A helical minibinder against a Bifidobacterium mobilization protein

The target is a mobilization protein from Bifidobacterium, or possibly one domain of it. Every structure and binding outcome here comes from prediction, not from measurement.

Target sequence: METITSTMEQVNQMLLTSLQRLEDSGNRQSEASRKVILFGYKAFEENVEQTASRHETQLRKMHDEQRYVNDRLLRLQSKQNSGLDSLAHDVTRHLDEALVSLDRQASEQIRRMSNRLG

Starting design: SEEERKKLIKEASKAAKEALKYAKIASKATDEYVKNPDEDDLELLDKIESSIVGAVSFLGITNENIDAANQ

Computed backbone of the complex, before any changes:
Amino acid sequence: METITSTMEQVNQMLLTSLQRLEDSGNRQSEASRKVILFGYKAFEENVEQTASRHETQLRKMHDEQRYVNDRLLRLQSKQNSGLDSLAHDVTRHLDEALVSLDRQASEQIRRMSNRLG
Amino acid sequence: SEEERKKLIKEASKAAKEALKYAKIASKATDEYVKNPDEDDLELLDKIESSIVGAVSFLGITNENIDAANQ
């Protein structure tokens, strides 16, 4: 219901914001911070894949966002000398949109379950 | 059964709250790192990583319980 949906939305937003801020602050300065960012996006990608089994319509959107994140990760690994600020901004925007869409659909699914029970 | 579905939804709610707890830890640790980035602060970077893992893990449990309740 609203509580579960609201909480999942909050978690997704906080994770996306944290990854964005780490990426923005750590790109040039630290291989260690880049590894944490890489791991964070990979862990987020795994969560998106797990969710996709419930929301086939969301699967396409989530896979598009995963592909964006994977492309971003590969670029960060391959090109450390180039500025990717505009690309990082685009990736963050797409992830944010996917998280909002996921939260809305999980919300609707939970509401549908409650209606069928009640 | 209806009781099993209520149980699964309750478990999903608990998992979502745990995920939120870890997301807050990640957010705080990220804030701390960003204010004074120190690539040699491996403990802080580990904290960020492990709290993100925790948050994602509990989101997975939340989704699993919702999926089971749908069956």
């Amino acid at each position: 219901m609203e509580t579960i949906t609201s909480t999942m939305e909050q978690v997704n937003q906080m994770l996306l914001t944290s990854l964005q801020r780490l990426e923005d602050s750590g790109n040039r300065q630290s291989e260690a911070s880049r590894k944490v960012i890489l791991f964070g996006y990979k862990a987020f990608e795994e969560n998106v894949e797990q969710t996709a089994s419930r929301h086939e319509t969301q699967l396409r959107k989530m896979h598009d966002e995963q592909r964006y994140v994977n492309d971003r990760l590969l670029r960060l690994q391959s090109k450390q000398n180039s500025g990717l600020d505009s690309l990082a901004h685009d990736v963050t925007r797409h992830l944010d949109e996917a998280l909002v869409s996921l939260d809305r659909q999980a919300s609707e699914q939970i509401r549908r379950m409650s209606n069928r029970l009640g | 059964s209806e009781e099993e579905r209520k149980k699964l939804i309750k478990e999903a709610s608990k998992a979502a709250k745990e995920a939120l707890k870890y997301a807050k830890i990640a957010s705080k640790a990220t804030d701390e790192y960003v204010k004074n980035p120190d690539e040699d602060d491996l403990e802080l970077l580990d904290k960020i990583e492990s709290s993100i893992v925790g948050a994602v893990s509990f989101l997975g449990i939340t989704n699993e319980n919702i999926d089971a309740a749908n069956q």

The 71-residue binder lays two helices, joined by a loop, against a largely helical site. On its first helix, A19, L20 and A23 gather around target V11, T30 and Y33 meet target L22, and D31 forms a salt bridge with target R21. The binder's loop passes target S30. Its second helix runs from L45, against target A32, through V56, against target A43 and N47, to a group of contacts at target R54.

Each trial makes one mutation in the binder and is judged against the parent, the best design up to that point.

Trial 1. D31->P is predicted to be harmful. The aspartate pairs with target R21, whereas the proline variant cannot be placed on the target with confidence. Proline removes both the charge and a backbone hydrogen-bond donor in the first helix, and either loss could contribute.

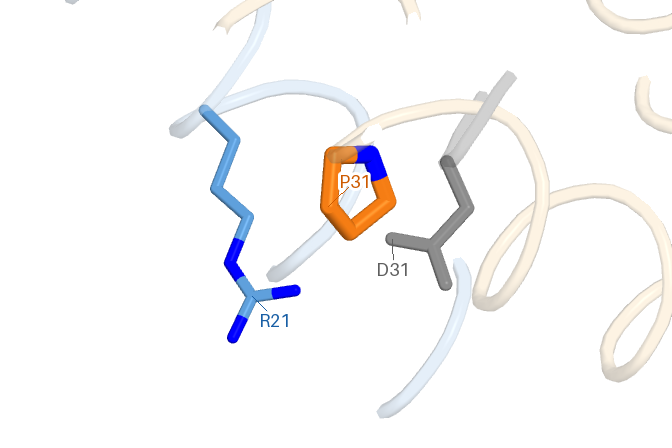
Binder mutation D31->P beside target R21, with the old side chain in gray, the new one in orange and the target residue in blue. Dashes in these pictures mark polar contacts in a single prediction; the description keeps to bonds found in a majority of the models.

Trial 2. K17->T leaves computed binding about the same. Lysine and threonine alike only graze target T7, which suggests that this first-helix position contributes little. The parent keeps K17.

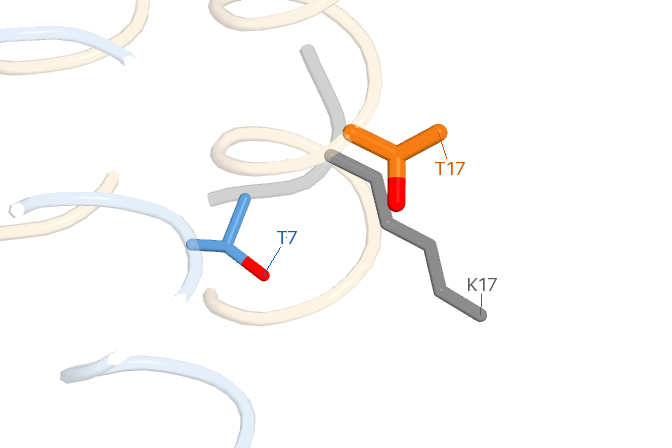
Binder mutation K17->T with target T7.

Trial 3. With A26->V, the design is more likely to bind, by the model. Alanine in this part of the first helix scarcely reaches target S18, while valine rests against target L15. Binder I52 also gains contact with target G40. The two added methyl groups probably fill spare room beside the nonpolar leucine. V26 is carried forward.

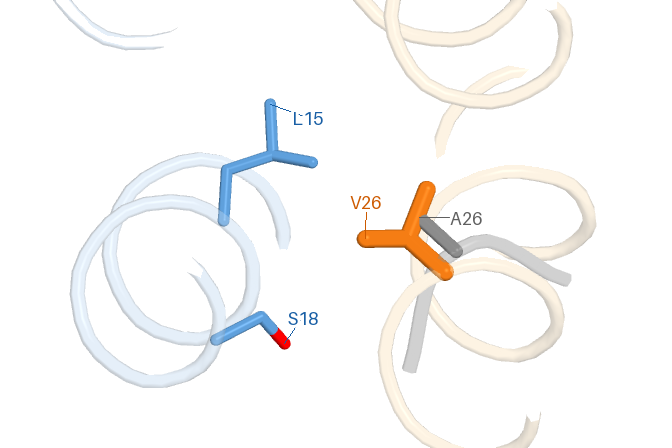
Binder mutation A26->V with target L15 and S18.

Trial 4. V56->I makes computed binding go up. In the current parent, this second-helix valine only brushes target L15 and A43, whereas isoleucine sits against both and against target N47. Elsewhere, binder D40 gains a hydrogen bond to target S30 as binder E39 leaves it, binder L45 reaches target V36, and binder L59 loses target N47. The gain may come from the extra carbon or from these wider shifts. This variant becomes the parent.

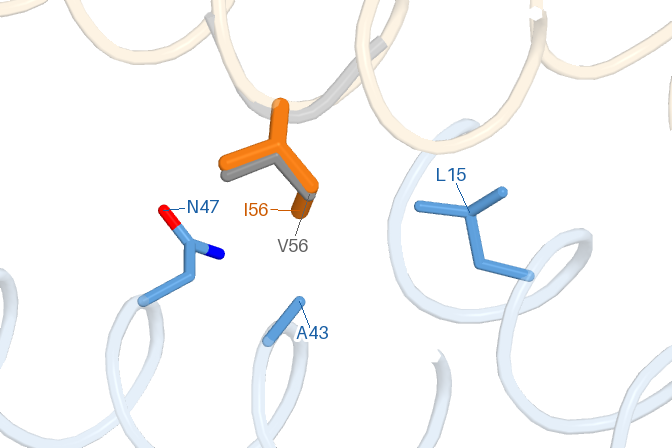
Binder mutation V56->I with target L15, A43 and N47.

Trial 5. After A19->I, predicted affinity is much lower. The first-helix alanine lies against target V11, and isoleucine keeps that contact while adding target M8. Other contacts rearrange: some form, but binder A55 loses target L15 and binder L59 loses target V11. A bulky branched side chain plausibly crowds a place where the helices approach closely. A19 stays.

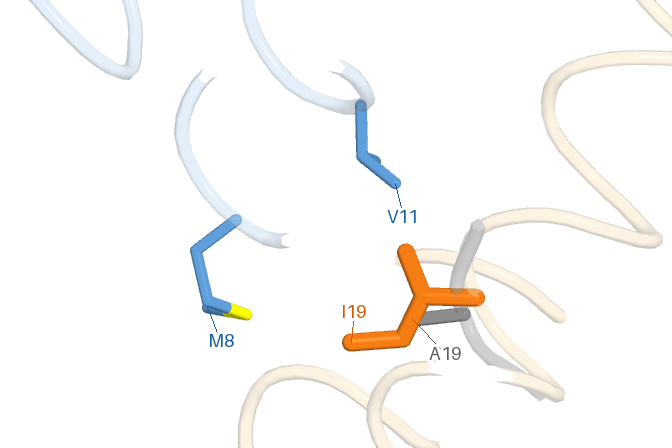
Binder mutation A19->I with target M8 and V11.

Trial 6. The predicted effect of D38->E is positive. Either acid in the binder's loop makes only glancing contact with target N27, so the side chain's own contacts do not explain the result. Nearby, however, binder P37 settles against target G26 and forms a backbone hydrogen bond with target N27, and binder V34 reaches target L22. The benefit may be indirect, through a better-seated loop. E38 joins V26 and I56 in the parent.

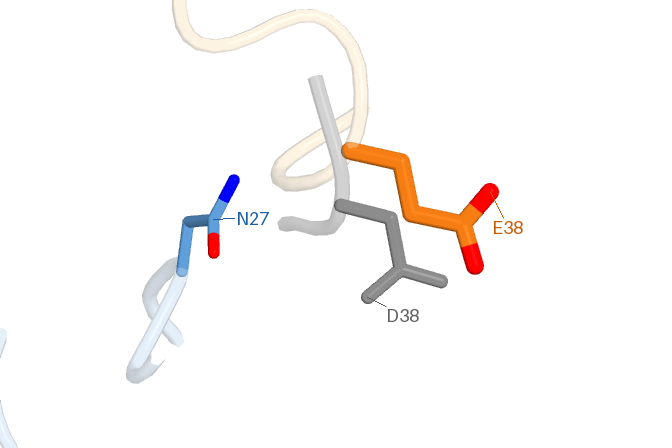
Binder mutation D38->E with target N27.

Trial 7. With L45->V, computed binding goes down sharply. From the second helix, both side chains touch target A32, S33 and V36. Yet binder P37 loses its hold on target G26 and N27, hydrogen bond included, and new contacts from binder Y33 and I52 do not compensate. The shorter valine may reach the same surface only by shifting the neighboring loop, and it also favors a helix less than leucine does. L45 is retained.

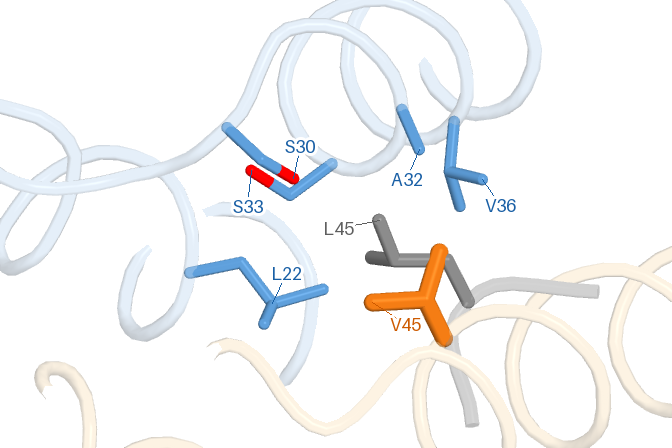
Binder mutation L45->V with target residues including A32, S33 and V36.

Trial 8. I56->V is predicted to be harmless, with little change either way. Isoleucine's firm contacts with target A43 and N47 give way to light ones with these and target L15, while binder I52 gains target F39. Since this reverses trial 4 at no clear cost, isoleucine's advantage may depend on the rest of the design, which now includes E38. The parent keeps I56.

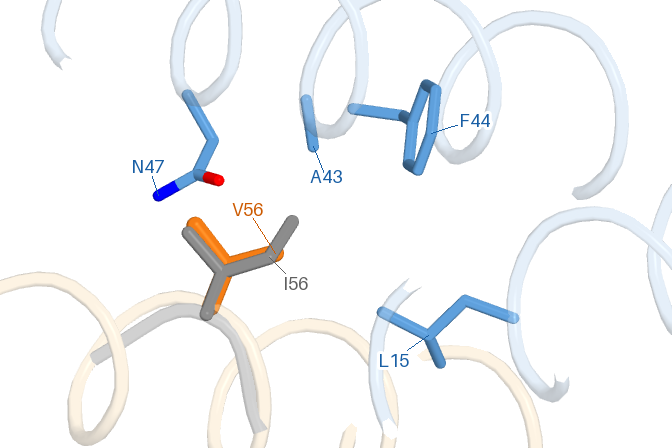
Binder mutation I56->V with target L15, A43, F44 and N47.

Trial 9. Y33->F makes the design less likely to bind, by the model. Tyrosine, near the end of the first helix, lies against target L22 and G26. Phenylalanine keeps target L22 but exchanges G26 for S33, and binder P37 loses its packing against target G26 and N27. The hydroxyl may help orient the ring toward the target's loop, although no specific hydrogen bond is evident. Y33 stays.

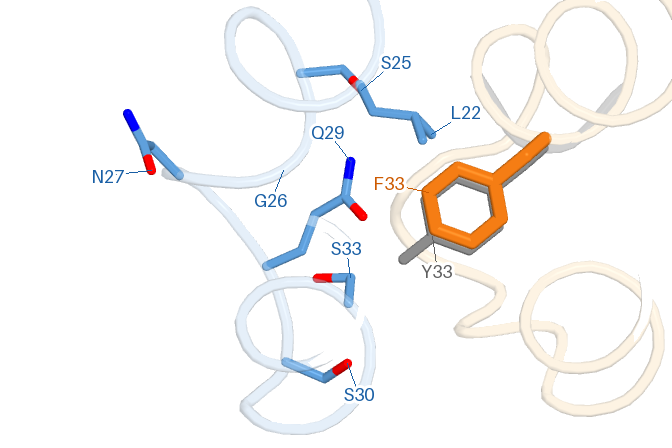
Binder mutation Y33->F with target residues including L22, G26, N27 and S33.

Trial 10. G54->A has an essentially neutral predicted effect. Neither residue makes lasting contact with the target, though binder A23 picks up target L15. Alanine generally suits a helix better than glycine, but that brings no clear benefit here, and the mutation is not kept.

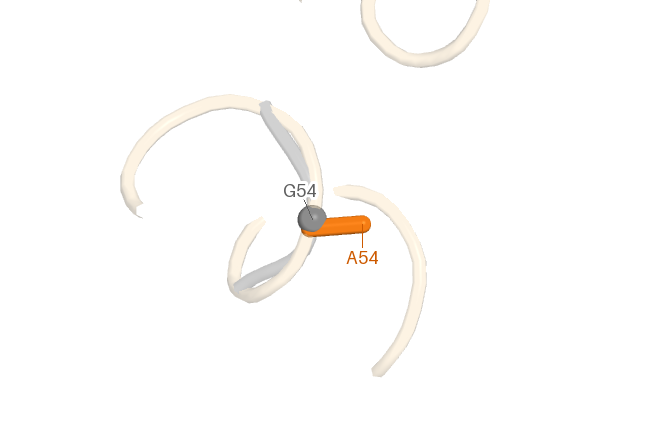
Binder mutation G54->A, with no target residue near enough to be drawn.

Trial 11. D31->P, now made in the current parent, again lowers predicted affinity. This time proline is seen touching target R21, but it cannot replace the salt bridge. Binder T30 and Y33 gain contacts, while binder P37 loses target G26 and its hydrogen bond to target N27. Lost charge pairing and a distorted helix both remain plausible causes, and D31 is retained.

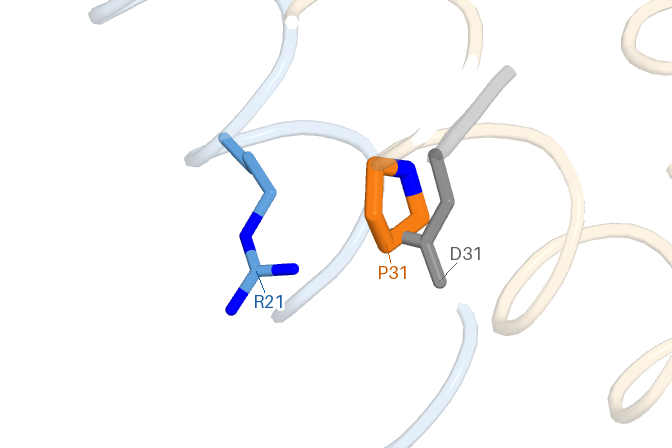
Binder mutation D31->P with target R21.

Trial 12. With I56->M, computed binding holds roughly steady. Methionine keeps the contacts with target A43 and N47 and extends to target F44, while binder A23 and I52 gain target L15 and F39, respectively. The site seems to have room for a longer, flexible nonpolar chain without rewarding it. The parent is unchanged.

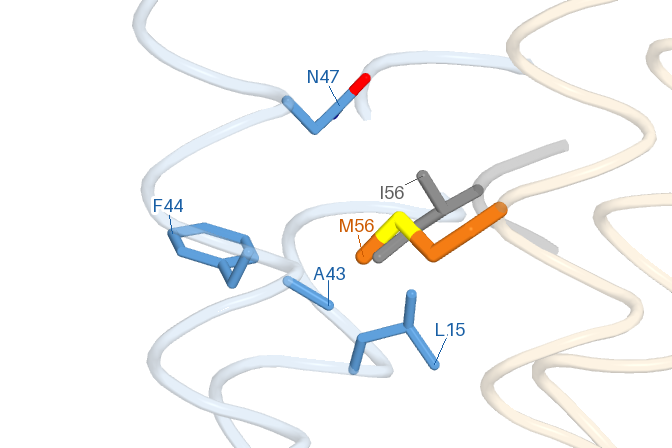
Binder mutation I56->M with target L15, A43, F44 and N47.

Trial 13. A16->L leaves the design about as likely to bind, by the model. The first-helix alanine touches target T7, while leucine spans target I4, T7 and M8. However, binder S13 loses target I4 and binder L20 loses target T7, so leucine appears mostly to take over its neighbors' work. It is not carried forward.

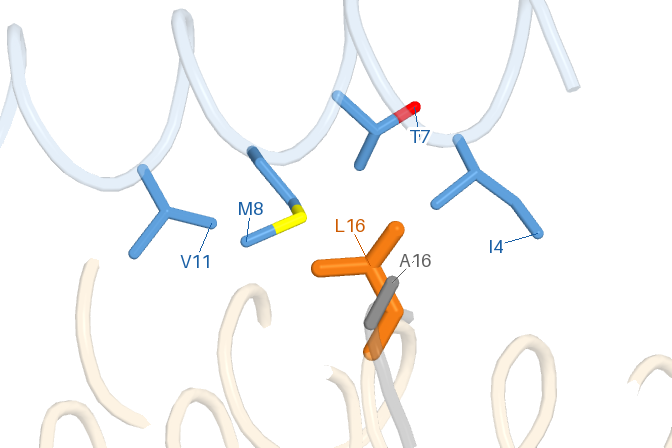
Binder mutation A16->L with target I4, T7, M8 and V11.

Trial 14. The predicted effect of L45->M is negative. Methionine keeps target S33 and V36 but loses target A32. Although binder I52 and I56 gain contacts, binder V34 leaves target L22 and binder P37 no longer rests against target G26 and N27. Methionine suits helices well, so this result and the valine one together point to leucine's shape as what supports the loop. L45 stays.

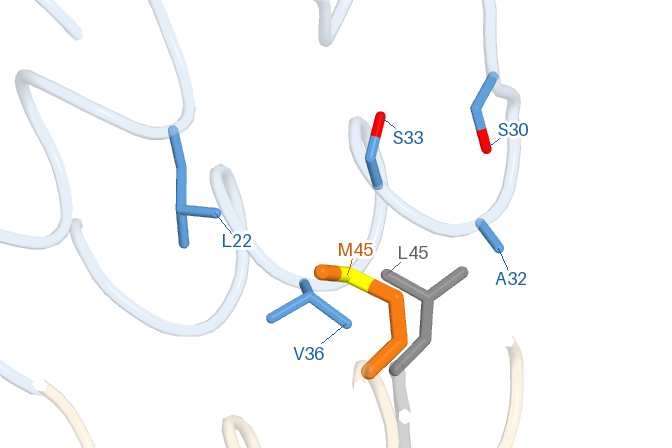
Binder mutation L45->M with target residues including L22, A32, S33 and V36.

Trial 15. After S13->E, predicted affinity is about the same. Both residues lie against target I4 from the first helix, and binder I52 gains target F39. The nonpolar target I4 offers the new charge no partner, which may be why it adds nothing. The parent keeps S13.

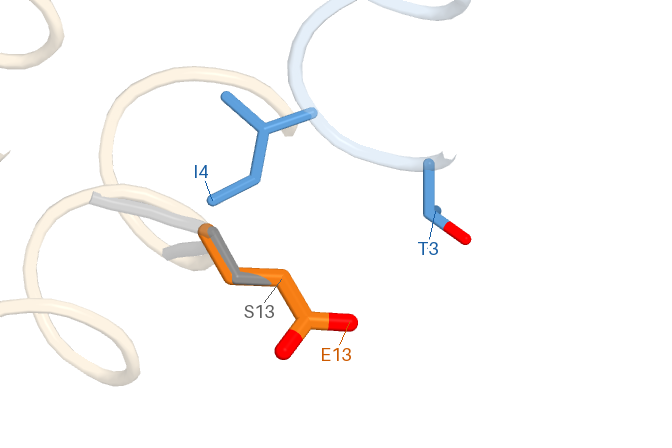
Binder mutation S13->E with target T3 and I4.

Trial 16. I56->L is predicted to be harmless but no real help. Leucine preserves the contacts with target A43 and N47 and adds target L15. As with valine and methionine, the position appears to accept several nonpolar shapes in this parent, and I56 remains.

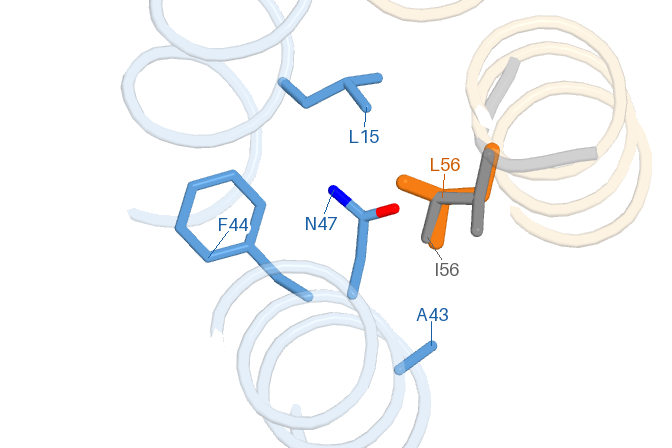
Binder mutation I56->L with target L15, A43, F44 and N47.

The best design overall is the one from trial 6, carrying A26->V, V56->I and D38->E. By the model it is far more likely to bind than the starting design, and its interface is predicted with confidence.

Final design: SEEERKKLIKEASKAAKEALKYAKIVSKATDEYVKNPEEDDLELLDKIESSIVGAISFLGITNENIDAANQ

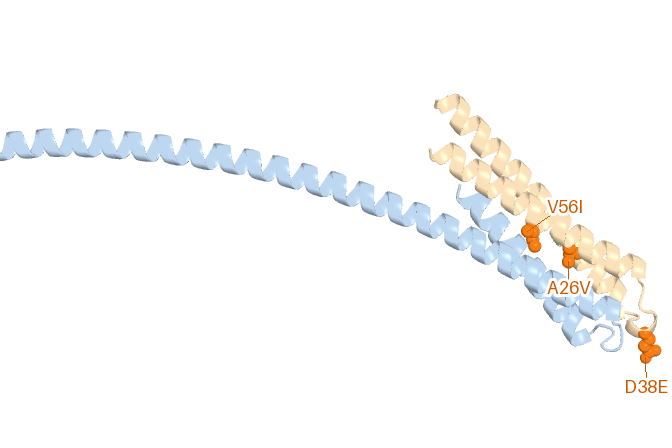
The whole final complex, with the target in pale blue, the binder in pale orange and the side chains that differ from the start as orange spheres.

The predictions favor a binder that covers the target's nonpolar stripe of M8, V11, L15 and L22 with side chains sized to the available room. On the first helix, that means small alanine at position 19 against target V11, the larger valine at 26 against target L15, and tyrosine at 33 against target L22 and G26, along with aspartate at 31 to pair with target R21. On the second helix, they favor leucine at 45 against target A32, S33 and V36, while position 56 accepts isoleucine, valine, leucine or methionine in the final setting. Binder positions 13, 16, 17 and 54 tolerate the one substitution tried at each.

The predictions also favor close seating of the binder's loop, with glutamate at 38 and P37 against target G26 and N27. Once formed, that contact is partly or wholly lost in every variant predicted to be harmful, though no trial isolates it as the cause. The changes to avoid in the binder are isoleucine's bulk at 19, proline at 31, loss of the hydroxyl at 33, and valine or methionine in place of leucine at 45.